The starting design is a 118-residue nanobody that sits with CDR3 against the strands of its target, a BppU N-terminal domain-containing protein from Clostridium, while CDR1, CDR2 and part of the framework meet neighbouring loops and a helical segment. None of the binders described here has been made or tested, and both structures and binding effects are predictions.

Target sequence: MLEEYKYEIVNNNQNYNILKITITNNTVCDYVTINIYDLTDGESILVFQNQYYITPCSTKVIFFPLVINNYDDYRIIENFQVTYAAQSPCTQVSTMILYDAQLNDF

Starting design: QVQLQESGGGLVQAGGSLRLSCTTSGFTYPTYEVSWFRQAPGEEREFVGRILTPDDSTRYADSVKGRFTISRDNAKNTFYLQMNSLKTEDTAVYYCAALGYREADVYWGQGTQVTVSS

Predicted starting complex, target first:
């Protein structure tokens, strides 16, 4: 079963913040697609998409800086949406904003 | 493919100085954070410090604060760890790790050995 779950999280802090996404399934293997949309300017702009293979009793953690830098375009993501699609209803996806974080603060 | 390569390790006497380098390549977007870690035999990997690329702001573990400094080159693909006033407890394999914009995964180098003799 393909399901899409939406999280809508506002980043009002101008410090260097990281979106932490945690993916688990304690029962079956799954393929999970994660999408991140930047909503800051009132438009929904896809800024990240990837698919992950997860195994039972393991945790996949990804970190996405809430800043866009394309060499010529630099901006802070203030509003964003995370969506995911999983084949198993037992797959759990959670999000957390890590404020002023470093790699070992997890 | 993303690659990180550490260099500059070696043998140095206590009180001495050493500079490590971390050269990054293969990122589609710029790096966001470069961090240094170290691991002594039989111990867990320990955070040393990090630099964020938007403004080059740095943060350090208490054990190295005031002695170690992280910087980057003008081309922004090489990051340095300047280690001053070295102590024998600084002996470890030093690793760099990087998080890129829109890459979402943390990448690790293979490590470089630093040995501080008394």
């Amino acid at each position: 079963m393909l399901e899409e779950y939406k999280y809508e999280i506002v980043n009002n802090n101008q410090n260097y913040n990281i979106l932490k996404i945690t993916i688990t399934n304690n029962t079956v293997c799954d393929y999970v697609t994660i999408n991140i949309y930047d909503l800051t300017d009132g438009e929904s702009i896809l800024v990240f998409q990837n698919q992950y293979y997860i195994t039972p009793c393991s945790t996949k953690v990804i970190f996405f800086p809430l800043v866009i830098n394309n060499y010529d375009d630099y901006r802070i993501i203030e509003n964003f949406q995370v969506t995911y699609a999983a084949q198993s209803p037992c797959t759990q996806v959670s999000t957390m904003i890590l404020y002023d974080a470093q790699l070992n603060d997890f | 493919q993303v690659q990180l390569q550490e260099s500059g390790g070696g043998l140095v006497q206590a009180g001495g100085s050493l500079r490590l380098s971390c050269t990054t390549s293969g990122f589609t977007y710029p790096t966001y954070e470069v961090s240094w870690f170290r691991q002594a035999p039989g111990e867990e990997r320990e955070f040393v410090g990090r630099i964020l690329t938007p403004d080059d702001s740095t943060r350090y573990a208490d054990s190295v604060k005031g002695r170690f400094t992280i910087s980057r080159d003008n081309a922004k693909n090489t990051f340095y760890l300047q280690m001053n006033s070295l102590k024998t407890e600084d002996t470890a394999v030093y690793y760099c790790a990087a998080l890129g914009y829109r890459e979402a995964d943390v990448y690790w180098g293979q490590g470089t050995q630093v040995t501080v003799s008394s």

Numbering is sequential along each chain and follows no antibody scheme. In CDR3, binder A104 forms a backbone hydrogen bond with target F63, and binder D105 a salt bridge with target K60. Binder Y32 and several CDR2 residues gather around target Y16, while binder E33, S35 and F37 lie against the target's helical L103. This design serves as the current lead until a variant outranks it.

The predicted effect of A97Y on binding is strongly negative. Binder A97, at the base of CDR3, only grazes target L103, and the tyrosine variant cannot be placed reliably on the target. There is probably too little room for an aromatic ring, and alanine is kept.

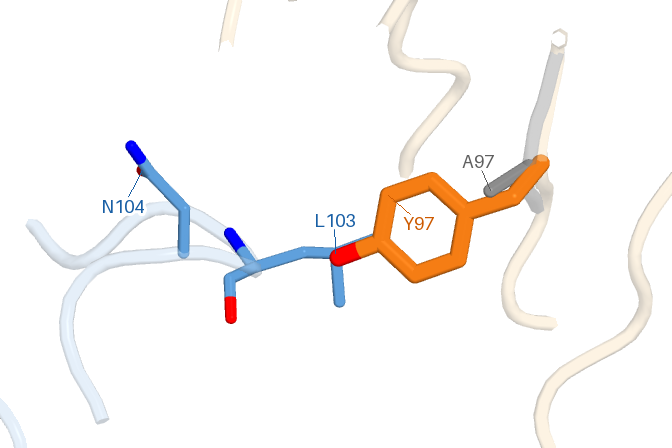
A97Y laid onto the earlier design's pose near target L103 and N104, with the old side chain gray, the new one orange and target residues blue. Only one of the repeated predictions is pictured each time, with dashes for its possible hydrogen bonds; a bond that most other predictions lack is treated as absent in the text.

The expected effect of L99W on affinity is severely detrimental. Binder L99 in CDR3 rests on a hydrophobic patch formed by target F63, P65 and L103. Tryptophan is also hydrophobic but yields no dependable pose, which suggests that size matters here as well.

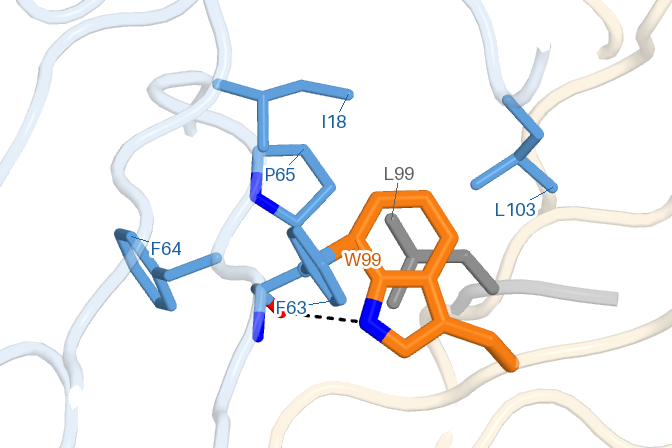
L99W among target I18, F63, P65 and L103.

For the R102N variant, the computed verdict is highly detrimental. Binder R102 in CDR3 lies against target V47 and F64, where its long aliphatic stem can cover nonpolar surface. The short, polar asparagine presumably cannot do the same, although its placement is too uncertain to confirm this.

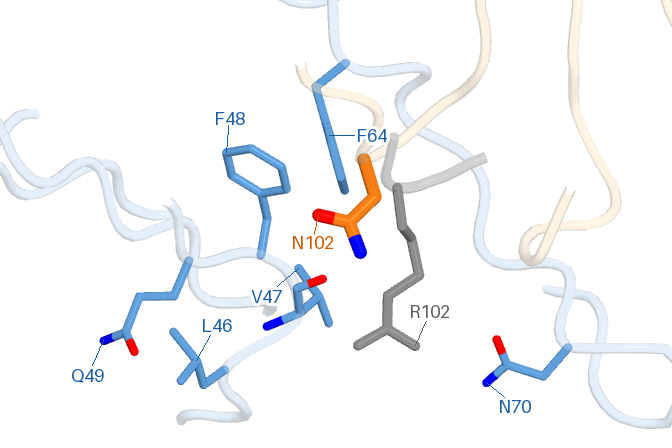
R102N laid onto the earlier design's pose near target V47, F48 and F64.

The D55S/Y101N variant seems, in the prediction, to bind less strongly than the current lead. Binder D55 in CDR2 touches target Y16, and binder Y101 in CDR3 covers target V67 and N69. Both replacements are smaller and may surrender that packing, but no reliable pose emerges and neither can be blamed alone.

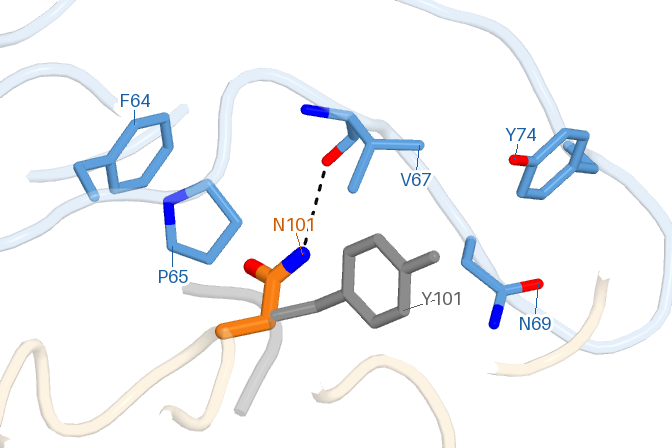
Y101N beside target V67, N69 and Y74.

Predicted binding after L99F is much weaker. As with tryptophan, the leucine's fit against target F63, P65 and L103 gives way to an uncertain pose. The patch appears to accept leucine more readily than a rigid ring, and the starting design remains the current lead.

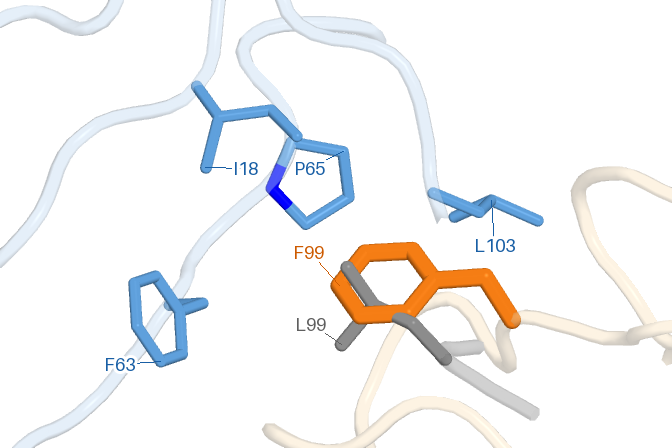
L99F among target I18, F63, P65 and L103.

Relative to the current lead, modelled binding after S35R moves upward. Serine at this CDR1 position simply touches target L103, whereas arginine also hydrogen-bonds to its backbone and reaches target F106. Binder F37 and L99 gain contact with F106 too, although binder E33 loses its hold on target L103, and F37 leaves target N104. The longer reach plausibly outweighs these losses, and S35R is carried forward.

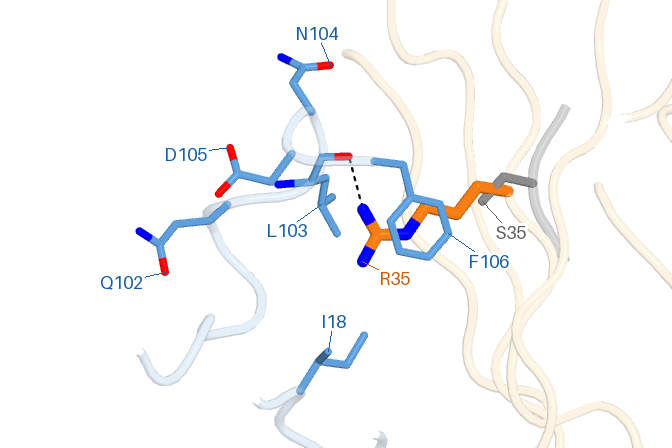
S35R beside target L103, N104 and F106.

The computed effect of L52Y on binding is negative. In CDR2, the tyrosine preserves leucine's contact with target Y16 and adds a hydrogen bond to target D100, but binder R59 loses contact with that aspartate. The new bond may not repay the separation of opposite charges, and leucine stays.

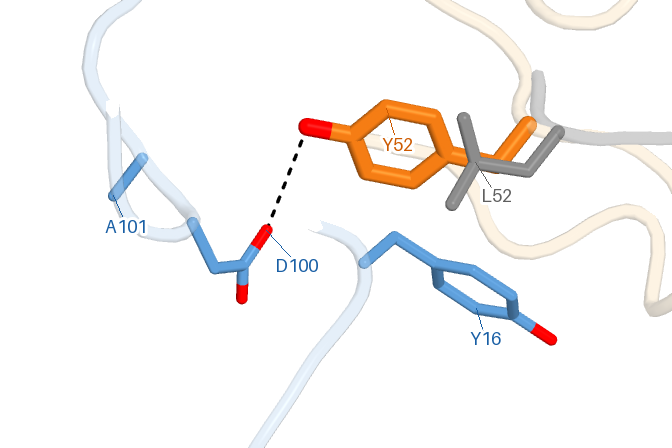
L52Y beside target Y16, D100 and A101.

The expected effect of D55I on affinity is strongly detrimental. Binder D55 only brushes target Y16 in the current lead. With isoleucine the pose shifts, and this position forms a backbone hydrogen bond with target N69. Binder Y32 meanwhile comes away from target I18, P65 and V67, a loss of hydrophobic packing that probably contributes to the decline.

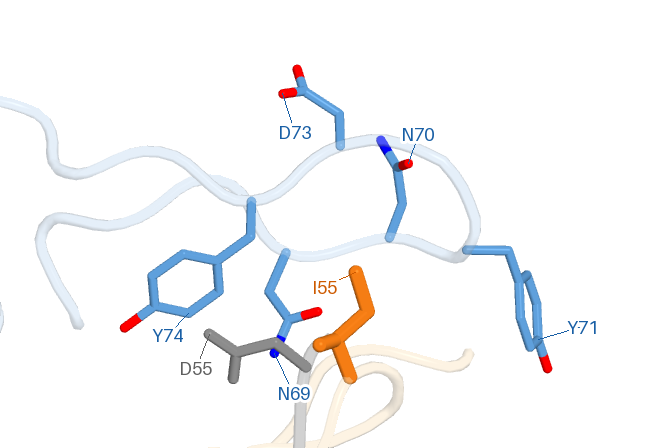
D55I near target N69, Y71 and Y74, with the old binder laid onto the new pose.

The computed verdict on P54L/Y101Q is that it is inconsequential. Leucine in CDR2 meets target Y16 and Y74 just as proline does. Glutamine trades the tyrosine's packing against target V67, N69 and Y74 for a hydrogen bond to the N69 backbone. The gains and losses may balance, and the current lead is unchanged.

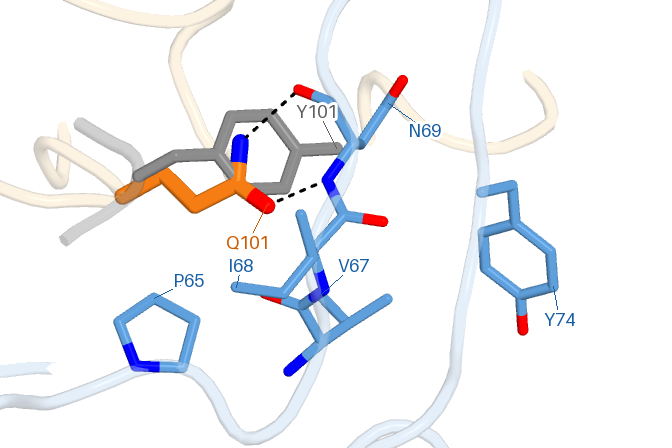
Y101Q beside target V67, N69 and Y74.

The Y32M/Y101V variant appears, as modelled, to bind far less strongly than the current lead. Methionine in CDR1 keeps target P65 and V67 and gains Y16 and N69, but loses I18. The short valine makes only glancing contact where binder Y101 covered target V67, N69 and Y74. The salt bridge from binder D105 to target K60 also disappears, and the cost cannot be assigned to either mutation.

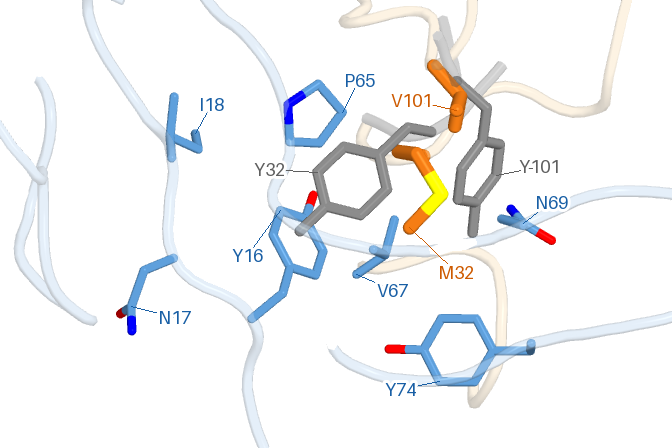
Y32M/Y101V among target Y16, I18, P65, V67 and N69.

Predicted binding after P30N is stronger. Both proline and asparagine at this CDR1 position merely skim target N69, so the contacts do not explain the gain. The variant, carrying P30N/S35R, becomes the current lead.

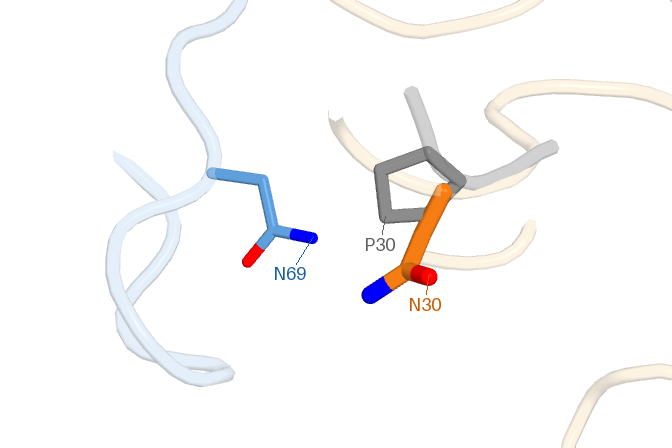
P30N near target N69.

According to the model, binding after R102W/E103V moves sharply downward. In the current lead, binder R102 rests on target V47, while its CDR3 neighbour E103 lightly touches target F48, F63, F64 and P65. The variant has no trustworthy pose. Although this surface is nonpolar, making both charged residues hydrophobic may disturb the shape of the loop.

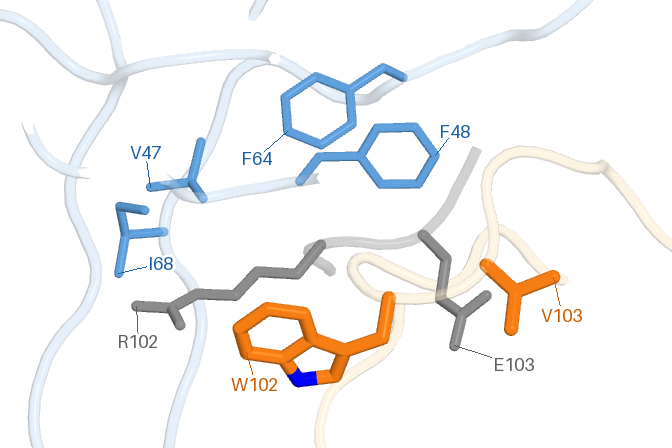
R102W/E103V near target V47, F48, F64 and I68.

The predicted effect of Y101F on binding is neutral. Phenylalanine covers target V67, N69 and Y74 as tyrosine does, implying that the hydroxyl contributes little. The current lead retains tyrosine.

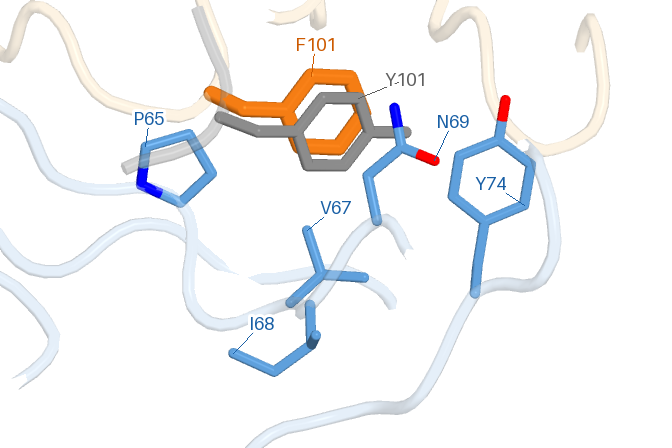
Y101F beside target V67, N69 and Y74.

The expected effect of R102L/A104L on affinity is severely detrimental. Binder R102 contacts target V47, and binder A104 tucks against target F48 and I62 while pairing with the F63 backbone. A leucine in place of alanine could force the backbones apart, but the variant cannot be positioned with confidence, and losing the arginine may be sufficient in itself.

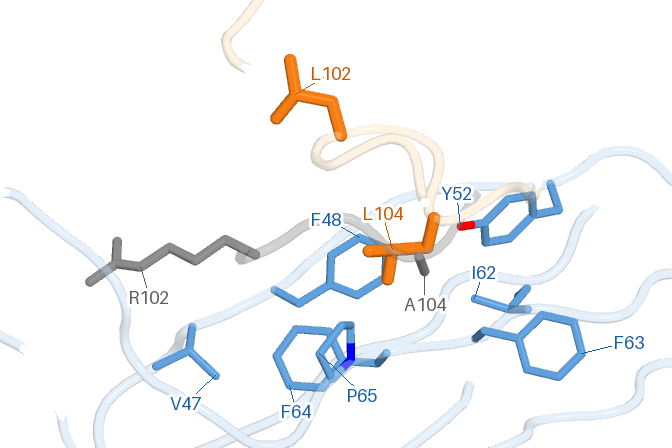
R102L/A104L among target V47, F48, I62 and F63.

For the E33I/Y101Q variant, the computed verdict is beneficial. Binder E33 in CDR1 hardly reaches target I18 and F106, whereas isoleucine settles against target L103 and F106. Glutamine retains only target N69 from the tyrosine's contacts. Binder Y32 gains a hydrogen bond to the backbone of target N17, while binder R35 releases target L103. Since Y101Q brings no net change alongside P54L, the better hydrophobic match at position 33 is the likelier cause, though no variant isolates it. Both mutations are carried forward.

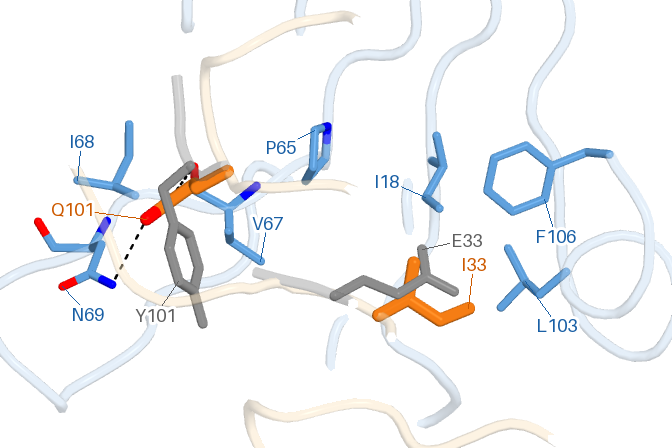
E33I/Y101Q among target I18, V67, N69, L103 and F106.

The L99I/Q101L variant seems, by computation, to bind far less strongly than the current lead. Binder L99 now contacts target I18, F63, P65 and F106, and binder Q101 touches target N69. No credible pose is found for the variant. Isoleucine's branch near the backbone may fit the patch poorly, or leucine may be ill suited to the polar N69, and neither is adopted.

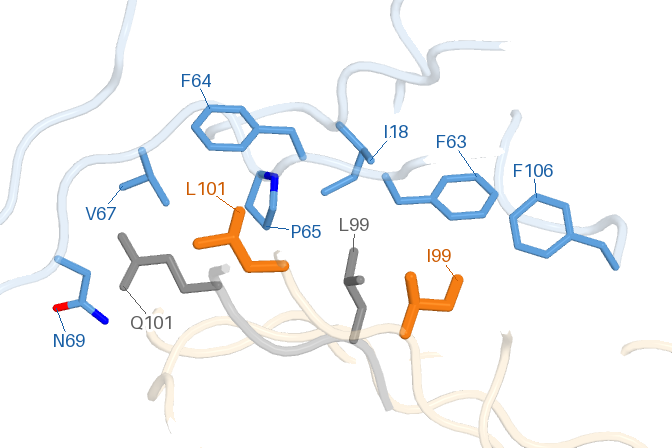
L99I/Q101L among target I18, F63, P65, N69 and F106.

The best design overall carries P30N/E33I/S35R/Y101Q, has a confidently modelled interface and is predicted to bind far better than the start.

Final sequence: QVQLQESGGGLVQAGGSLRLSCTTSGFTYNTYIVRWFRQAPGEEREFVGRILTPDDSTRYADSVKGRFTISRDNAKNTFYLQMNSLKTEDTAVYYCAALGQREADVYWGQGTQVTVSS

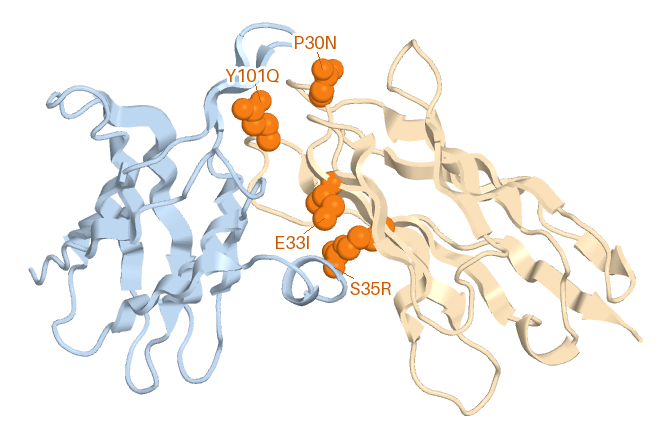
The whole final complex, with the target pale blue, the binder pale orange and the side chains of P30N/E33I/S35R/Y101Q as orange spheres.

The predictions favor a binder that covers the target's hydrophobic surface with closely fitted side chains. In CDR3, this means leucine at 99 against target I18, F63, P65 and F106, and a long arginine at 102, which in the final design lies on target F64 and hydrogen-bonds to the P65 and V67 backbones. The best designs also keep a small alanine at 104, paired with target F63, and the salt bridge from binder D105 to target K60.

In CDR1, the favored combination is tyrosine at 32 across target Y16, I18, P65 and V67, with a hydrophobic isoleucine at 33 and a long arginine at 35 both reaching target F106. Asparagine is preferred to proline at 30, for reasons that remain unclear. Binder position 101 accommodates an aromatic ring or glutamine beside target N69. The predictions argue against aromatic bulk at binder positions 52, 97 and 99, against isoleucine at 55 and against replacing R102, so added hydrophobicity appears useful only where its shape suits the target.